# Tuning a minibinder against a surface-adhesin protein E-like domain

The starting design is a 63-residue helical minibinder that lays its first helix across the strands of its target, a surface-adhesin protein E-like domain-containing protein from Betaproteobacteria. All structures and outcomes here are computed predictions, untested by experiment.

Target: MTRLLRCLPLVLFCHAASAQWEMLGRNEDLRLFVDRGTVQRDGDVATLWQLVDYTSAQWVGAMTVMSVHQRVEYDCAARRTRTVAGAAYSEQMGRGRQVFTEKVANPEWVAIPAGGTGEALWKIACGAQ

Starting binder: DDEDKAIFFLKIIITTYYAMVTLGKDDDESSEEAKKEILEEMKKAYGGMDPRVKRVLEQMLSQ

Structure prediction before any mutation:
């Protein structure tokens, strides 16, 4: 079943690929995923896309959201993270209607403690460090 | 409406950060003290920028 063709100009192959979501953890409210294929690095900052998938509908006014894509930056020199943008979706796993998007005007860095999913994400983003 | 979206997205940032720090640390356990430390750090980082973020953080801390 092919759903969506999307060519990325920076990829040598114009493939419409589904995101390759890898689950990194969950609690009773949400599951957290990463798409390793979205990692891009510019100096000491790496960027990737994460997905939060909710177990129940989240209300935003009269609208409902079941999942959120987040574009997240990682500081590879200082083990910090910040979210810079995202898109909210009406169905799980980024499916359904895009309810809204948001760009963070002045994103703030926050430290990533050792020993959790945040450190794992930092290692994924920053790679062979 | 736009205010609701902005507040929701800030909540997403905070809950995602909380999950990033607490998931994968010994089973599915999360300590109340670690939870509060993390939310206080988020409050320092984001609370001074937008009063609505402070409100979200306070709600989560009172959980």
């Amino acid at each position: 079943m092919t759903r969506l063709l999307r060519c990325l100009p920076l990829v040598l192959f114009c493939h419409a690929a589904s995101a390759q979501w890898e689950m990194l953890g969950r609690n009773e409210d949400l599951r957290l995923f990463v798409d390793r294929g979205t990692v891009q690095r510019d100096g000491d900052v790496a960027t990737l896309w994460q997905l939060v998938d909710y177990t129940s509908a989240q209300w935003v006014g009269a609208m409902t959201v079941m999942s959120v894509h987040q574009r997240v930056e990682y500081d590879c020199a200082a083990r910090r993270t910040r979210t810079v943008a995202g898109a909210a979706y009406s169905e799980q796993m980024g499916r359904g209607r895009q309810v809204f998007t948001e760009k963070v005007a002045n994103p703030e860095w926050v430290a990533i403690p050792a020993g959790g999913t945040g450190e794992a994400l930092w290692k994924i983003a920053c790679g062979a460090q | 409406d736009d205010e609701d979206k902005a507040i929701f997205f800030l909540k997403i940032i905070i809950t995602t950060y909380y999950a990033m720090v607490t998931l994968g640390k010994d089973d599915d356990e999360s300590s109340e003290e670690a939870k509060k430390e993390i939310l206080e750090e988020m409050k320092k980082a984001y609370g001074g920028m937008d009063p609505r973020v402070k409100r979200v953080l306070e709600q989560m801390l009172s959980q």

Binder Phe8 and Phe9 rest on the strands, Thr16 hydrogen-bonds to target Gln70, and Tyr17 to the backbone of target Ala111. Binder Met20 and Leu23 meet the target helix at Thr117, while helix 2 lines the target loop around Glu108.

## p.Ile12Leu + p.Thr16Gln + p.Glu41Phe

Problem: Claim: this design binds better than the parent sequence, meaning the best so far. Agree or disagree?

Solution: Disagree; it is predicted to bind worse. Binder Gln16 hydrogen-bonds to target Gln50 instead of Gln70, binder Phe41 loses glutamate's bond to target Ala111, and the pose shifts. Glutamine may be too long for threonine's place.

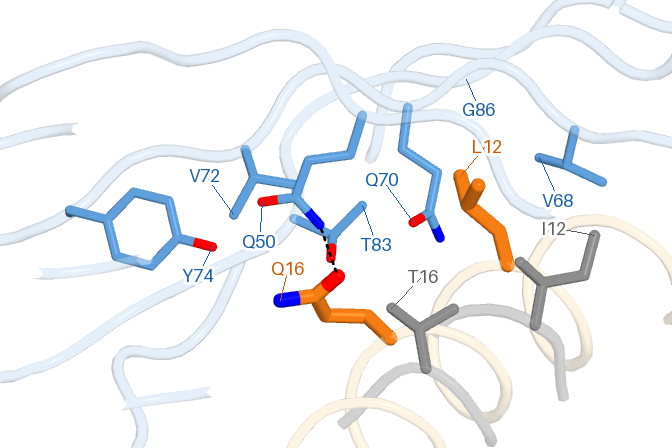
p.Thr16Gln + p.Ile12Leu near target Gln50 and Gln70, with old side chains gray, new ones orange and target residues blue. Throughout, dashed lines are the polar contacts of just the one model drawn; the discussion ignores those that don't recur across predictions.

## p.Tyr17Glu + p.Ala45Ile + p.Tyr46Asp

Problem: Estimate whether these replacements improve, impair or maintain binding.

Solution: They likely impair it greatly, and no reliable pose emerges. Both binder tyrosines hydrogen-bond to a target loop in the parent sequence; shorter acids may fall short and repel target Glu108.

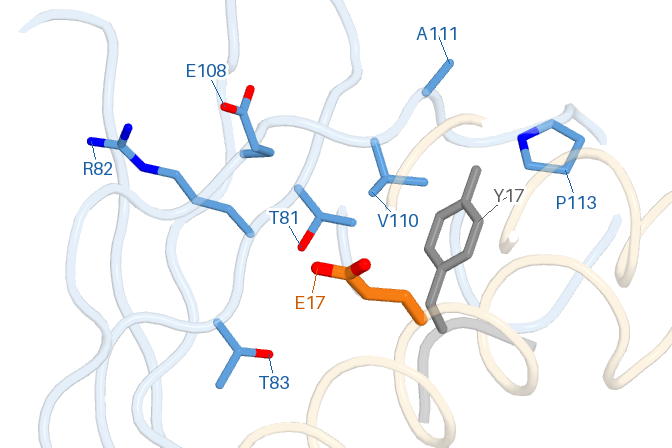
p.Tyr17Glu near target Val110 and Ala111.

## p.Phe9Tyr + p.Ala45Phe

Problem: Would the binder bind better or worse after p.Phe9Tyr + p.Ala45Phe?

Solution: Worse, by prediction. Binder Phe9 normally nestles against target Ala85, Gly86 and Val104, where a hydroxyl may fit poorly, but the new placement is too uncertain to tell.

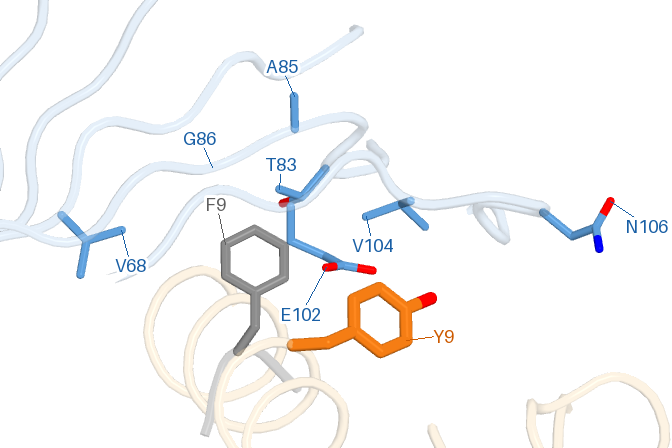
p.Phe9Tyr among target Ala85, Gly86 and Val104.

## p.Tyr17Arg + p.Glu41Val

Problem: Does this design bind less well than the parent sequence?

Solution: Yes, weaker binding is predicted. Both original binder residues hydrogen-bond to the backbone of target Ala111. Losing those bonds could matter, though there is no dependable pose to inspect.

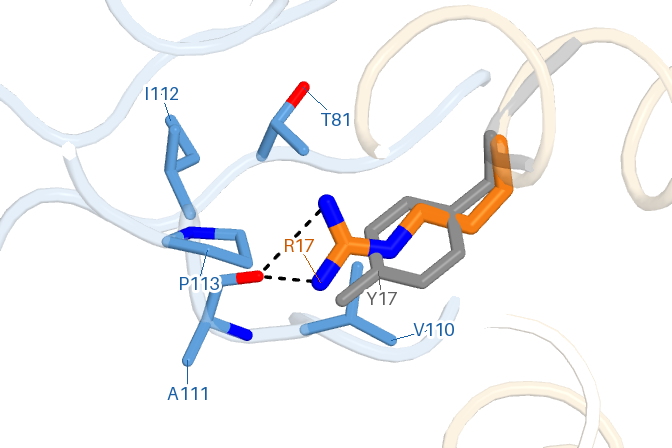
p.Tyr17Arg near target Val110 and Ala111.

## p.Thr15Leu + p.Met20Phe + p.Glu41Gln + p.Met49Tyr

Problem: Characterise the binding outcome of these replacements.

Solution: Predicted binding is impaired. Binder Phe20 still touches target Thr117 and Gly118 but loses methionine's backbone bonds to them, and binder Leu23 also stops bonding to Thr117. The rigid ring may hold the backbones apart.

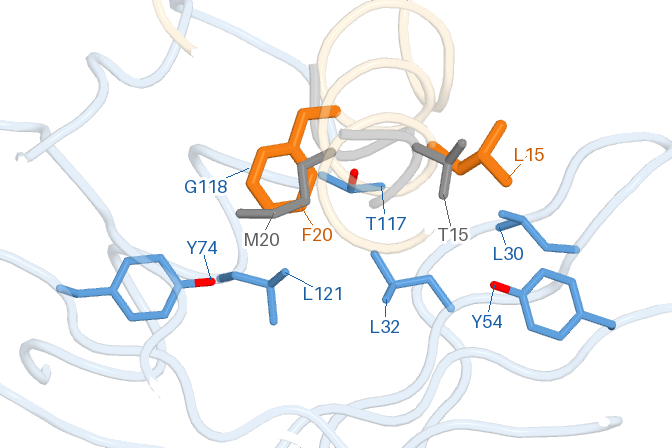
p.Met20Phe + p.Thr15Leu near target Leu30, Thr117 and Gly118.

## p.Ala45Leu + p.Met49Tyr

Problem: Claim: this design is a better binder than the parent sequence. Agree or disagree?

Solution: Disagree; predicted binding is about equal, so the parent sequence stays. On helix 2, binder Leu45 leans on target Glu108 and Val110, while binder Tyr49 trades packing against Glu108 for a hydrogen bond, with no evident net benefit.

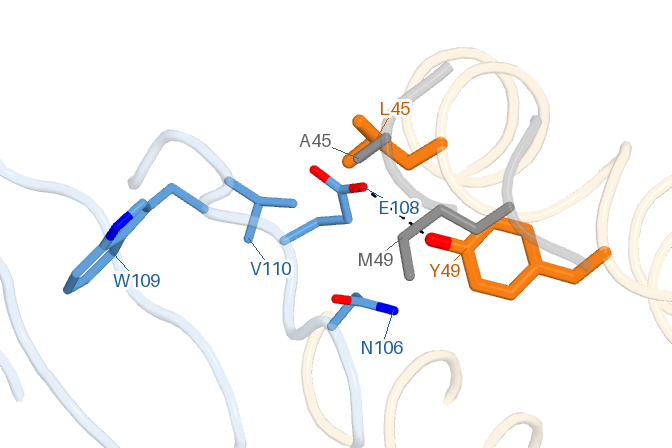
p.Ala45Leu + p.Met49Tyr beside target Glu108 and Val110.

## p.Phe9Tyr + p.Thr16Leu + p.Tyr46Lys + p.Met49Ser

Problem: Estimate whether this combination improves, impairs or maintains binding.

Solution: It is expected to impair binding, and the binder cannot be placed reliably. All four positions originally touch the target, and leucine cannot reproduce threonine's side-chain bond to target Gln70, but no single cause is isolated.

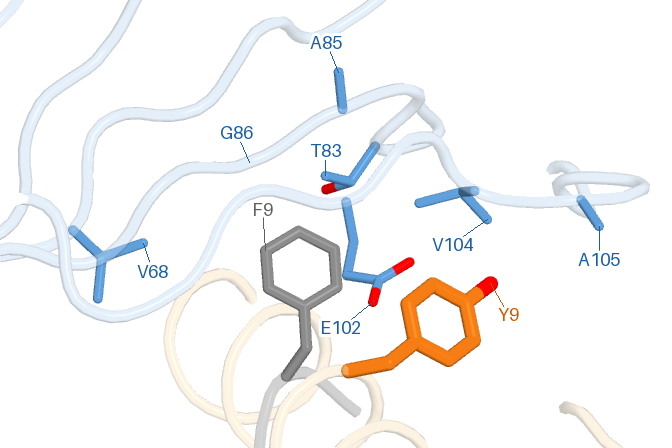
p.Phe9Tyr near target Thr83, Glu102 and Val104.

## p.Ile13Val + p.Met20Gln + p.Leu23Ile + p.Ser30Leu

Problem: Would binding be better or worse after these replacements?

Solution: Better, as modelled, and all four carry forward. Binder Gln20 keeps the backbone bonds to target Thr117 and Gly118, Val13 still meets target Thr83, and loop residue Ile23 covers target Gly25 to Asn27. Binder Leu30 makes no lasting contact. Several contacts disappear, so the gain has no clear structural explanation.

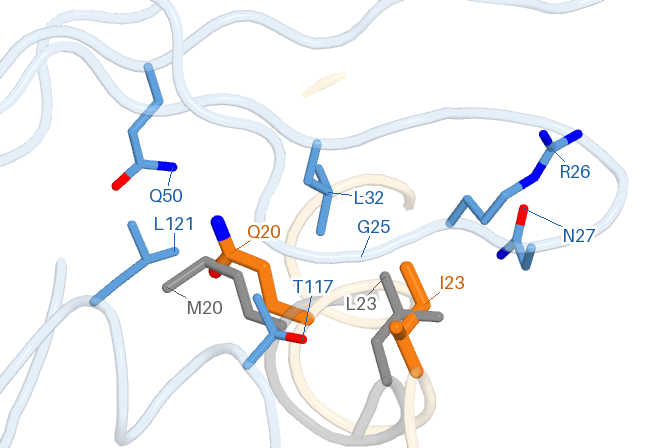
p.Met20Gln + p.Leu23Ile near target Arg26, Thr117 and Leu121.

## p.Ile12Ala + p.Thr15Lys

Problem: Does this design bind less well than the parent sequence?

Solution: No, it is predicted to bind better and becomes the parent sequence. On helix 1, binder Ala12 gives up isoleucine's contact with target Val68, and neither residue at binder position 15 steadily engages the target. Less bulk might let the helix settle, though the contacts do not show why it improves.

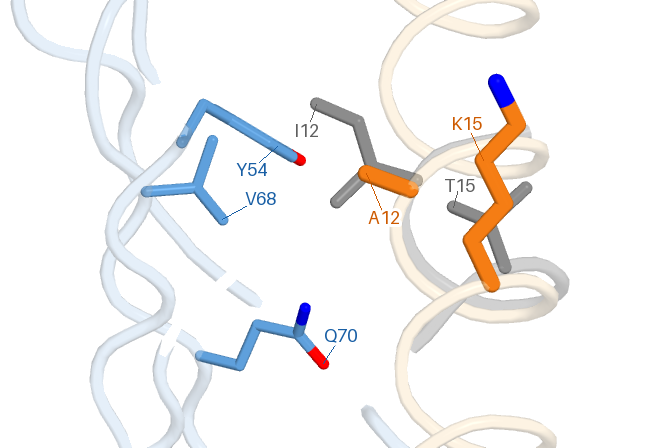
p.Ile12Ala + p.Thr15Lys near target Tyr54, Val68 and Gln70.

## p.Lys5Gln + p.Glu41Ala + p.Lys43Leu

Problem: Characterise the binding outcome of this combination.

Solution: Predicted binding improves, and all three replacements are kept. Binder Gln5 stays against target Phe100, while Ala41 and Leu43 on helix 2 make little or no contact. The benefit may be indirect: binder Lys15 now lies against target Leu30 and hydrogen-bonds to target Gln58, and binder Gln20 adds a backbone bond to target Thr117.

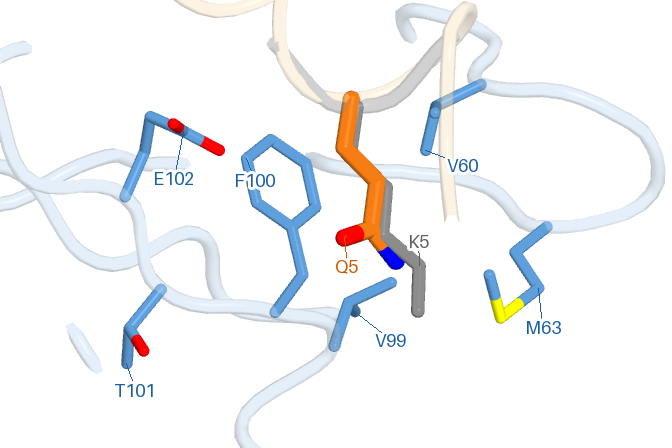
p.Lys5Gln beside target Phe100.

## p.Lys15Arg + p.Asp26Asn + p.Ser31Ala + p.Lys36Arg

Problem: Claim: this design binds better than the parent sequence. Agree or disagree?

Solution: Disagree; predicted binding is far worse. Binder Arg15 keeps the bond to target Gln58 but moves from target Leu30 to Tyr54, and binder Tyr17 loses its bond to target Ala111. The other replacements lie off the interface. Arginine's broader tip may unsettle helix 1.

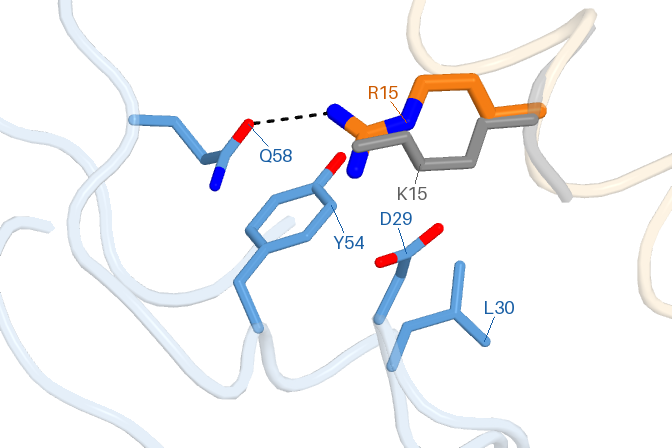
p.Lys15Arg among target Leu30, Tyr54 and Gln58.

## p.Ile23Met + p.Met42Phe + p.Met49Arg + p.Val53Ile

Problem: Estimate whether these replacements improve, impair or maintain binding.

Solution: Severe impairment is expected. Binder Met23 and Phe42 gain contact and Ile53 stays clear, but Arg49 leaves target Glu102 and Val104 for Asn106. Binder Lys15, Ala45 and Tyr46 lose hydrogen bonds. A charged side chain may suit the greasy target Val104 less than methionine does.

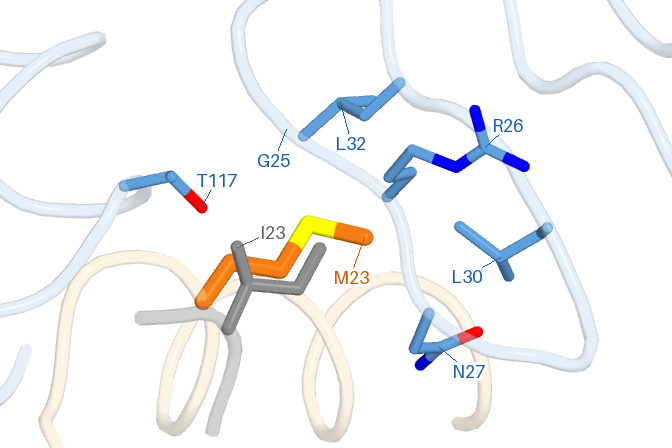
p.Ile23Met near target Arg26, Leu32 and Thr117.

## p.Asp4Glu + p.Gln5Glu + p.Ala12Glu + p.Tyr17Ala

Problem: Would the binder bind better or worse with this combination?

Solution: Far worse, by prediction. Binder Ala17 lacks tyrosine's reach to target Val110 and Ala111. Binder Glu12 bonds to target Tyr54, but binder Lys15 loses its partners, perhaps diverted by the nearby acid. Contacts at binder positions 4 and 5 are unchanged.

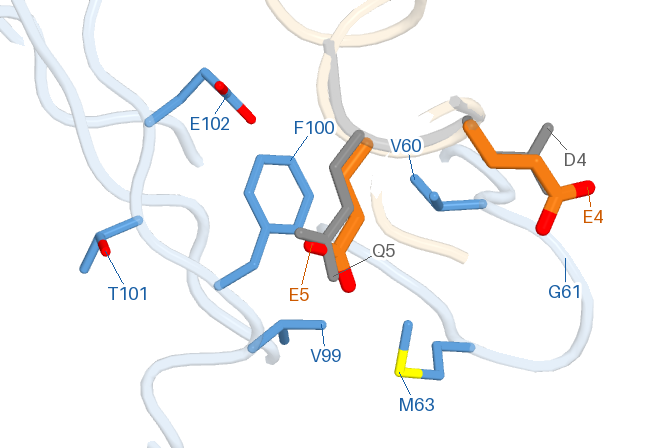
p.Gln5Glu + p.Asp4Glu near target Val60, Gly61 and Phe100.

## p.Ala6Gln + p.Ile23Leu

Problem: Does this design bind less well than the parent sequence?

Solution: Yes, much less well, as modelled. Binder Gln6 reaches target Glu102, while Leu23 gains target Asn27 and Leu32 but leaves Thr117. Binder Lys15 and Gln20 lose hydrogen bonds. Isoleucine's branch near the backbone may brace the loop better, though Gln6 could also be responsible.

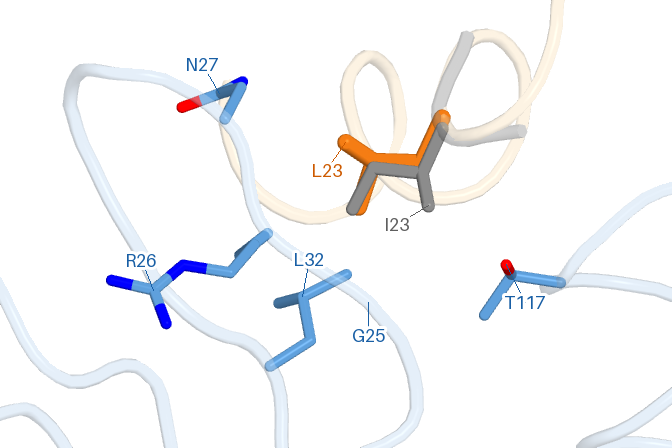
p.Ile23Leu near target Asn27, Leu32 and Thr117.

## p.Asp4Gln + p.Phe9Met + p.Val13Lys + p.Lys25Leu

Problem: Characterise the binding outcome of these replacements.

Solution: Predicted binding is greatly impaired. Binder Met9 loses the ring's contacts with target Thr83, Ala85 and Val104, and binder Lys13 puts a charge against Thr83. These changes may outweigh new contacts from binder Gln4 to target Gly61 and binder Leu25 to target Ala120.

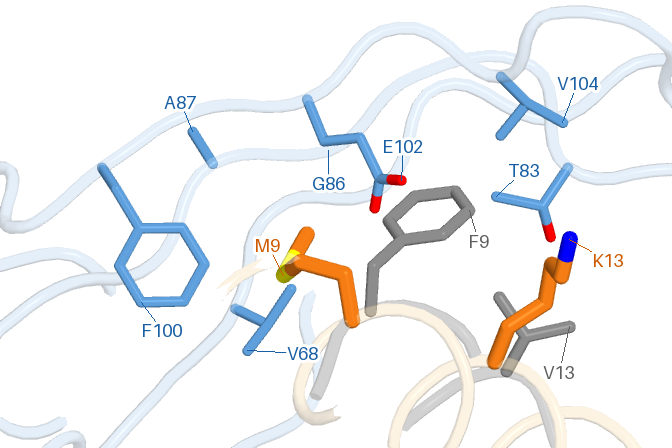
p.Phe9Met + p.Val13Lys near target Thr83, Gly86 and Val104.

## p.Ala12Ser + p.Lys15Arg + p.Gln20Glu + p.Met42Phe

Problem: Claim: this design is a better binder than the parent sequence. Agree or disagree?

Solution: Disagree; it is predicted to bind far worse. The pose shifts, and binder Glu20 leaves the target helix for a backbone bond to target Arg26. Binder Ser12 bonds to target Gln70, Arg15 forms a salt bridge with target Asp29, and Phe42 meets target Val110, apparently without repaying that loss.

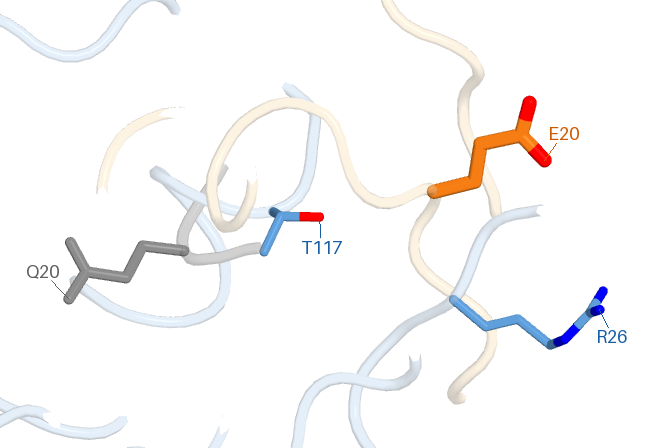
p.Gln20Glu near target Arg26 and Thr117, with the old binder laid onto the new pose.

## The best design and what the target wants

The best design carries p.Lys5Gln + p.Ile12Ala + p.Ile13Val + p.Thr15Lys + p.Met20Gln + p.Leu23Ile + p.Ser30Leu + p.Glu41Ala + p.Lys43Leu. It is predicted to bind far better than the start, with a confidently modelled interface.

Final binder: DDEDQAIFFLKAVIKTYYAQVTIGKDDDELSEEAKKEILEAMLKAYGGMDPRVKRVLEQMLSQ

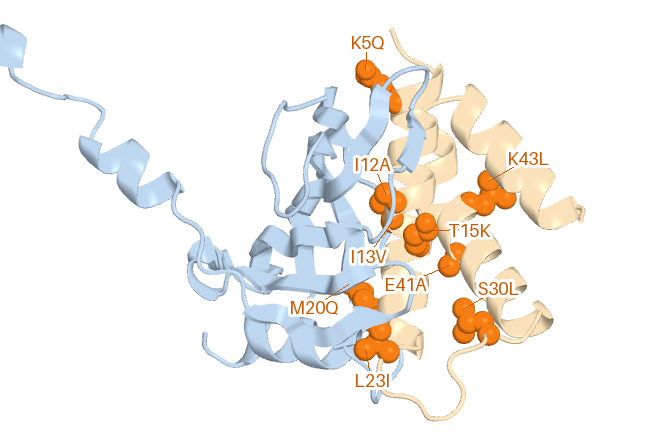
The final complex, with the target pale blue, the binder pale orange and side chains that differ from the start as orange spheres.

Because replacements always come in groups, preferences at single positions are inferences. On binder helix 1, the predictions favor keeping the aromatics: Phe8, never varied, against target Val60 and Phe100; Phe9 against target Ala85 and Val104; and Tyr17 bonding to target Ala111. Between them they favor small Ala12 and Val13, Lys15 reaching target Gln58, and Thr16 bonding to target Gln70.

At target Thr117, they favor the binder's neutral Gln20 and branched Ile23. Helix 2 adds support through binder Tyr46 and Met49 against target Val104.

Designs fare worse in prediction when they replace binder Phe9, Thr16, Tyr17 or Tyr46, or carry arginine at 15, or phenylalanine or glutamate at 20. New contacts elsewhere do not rescue those designs.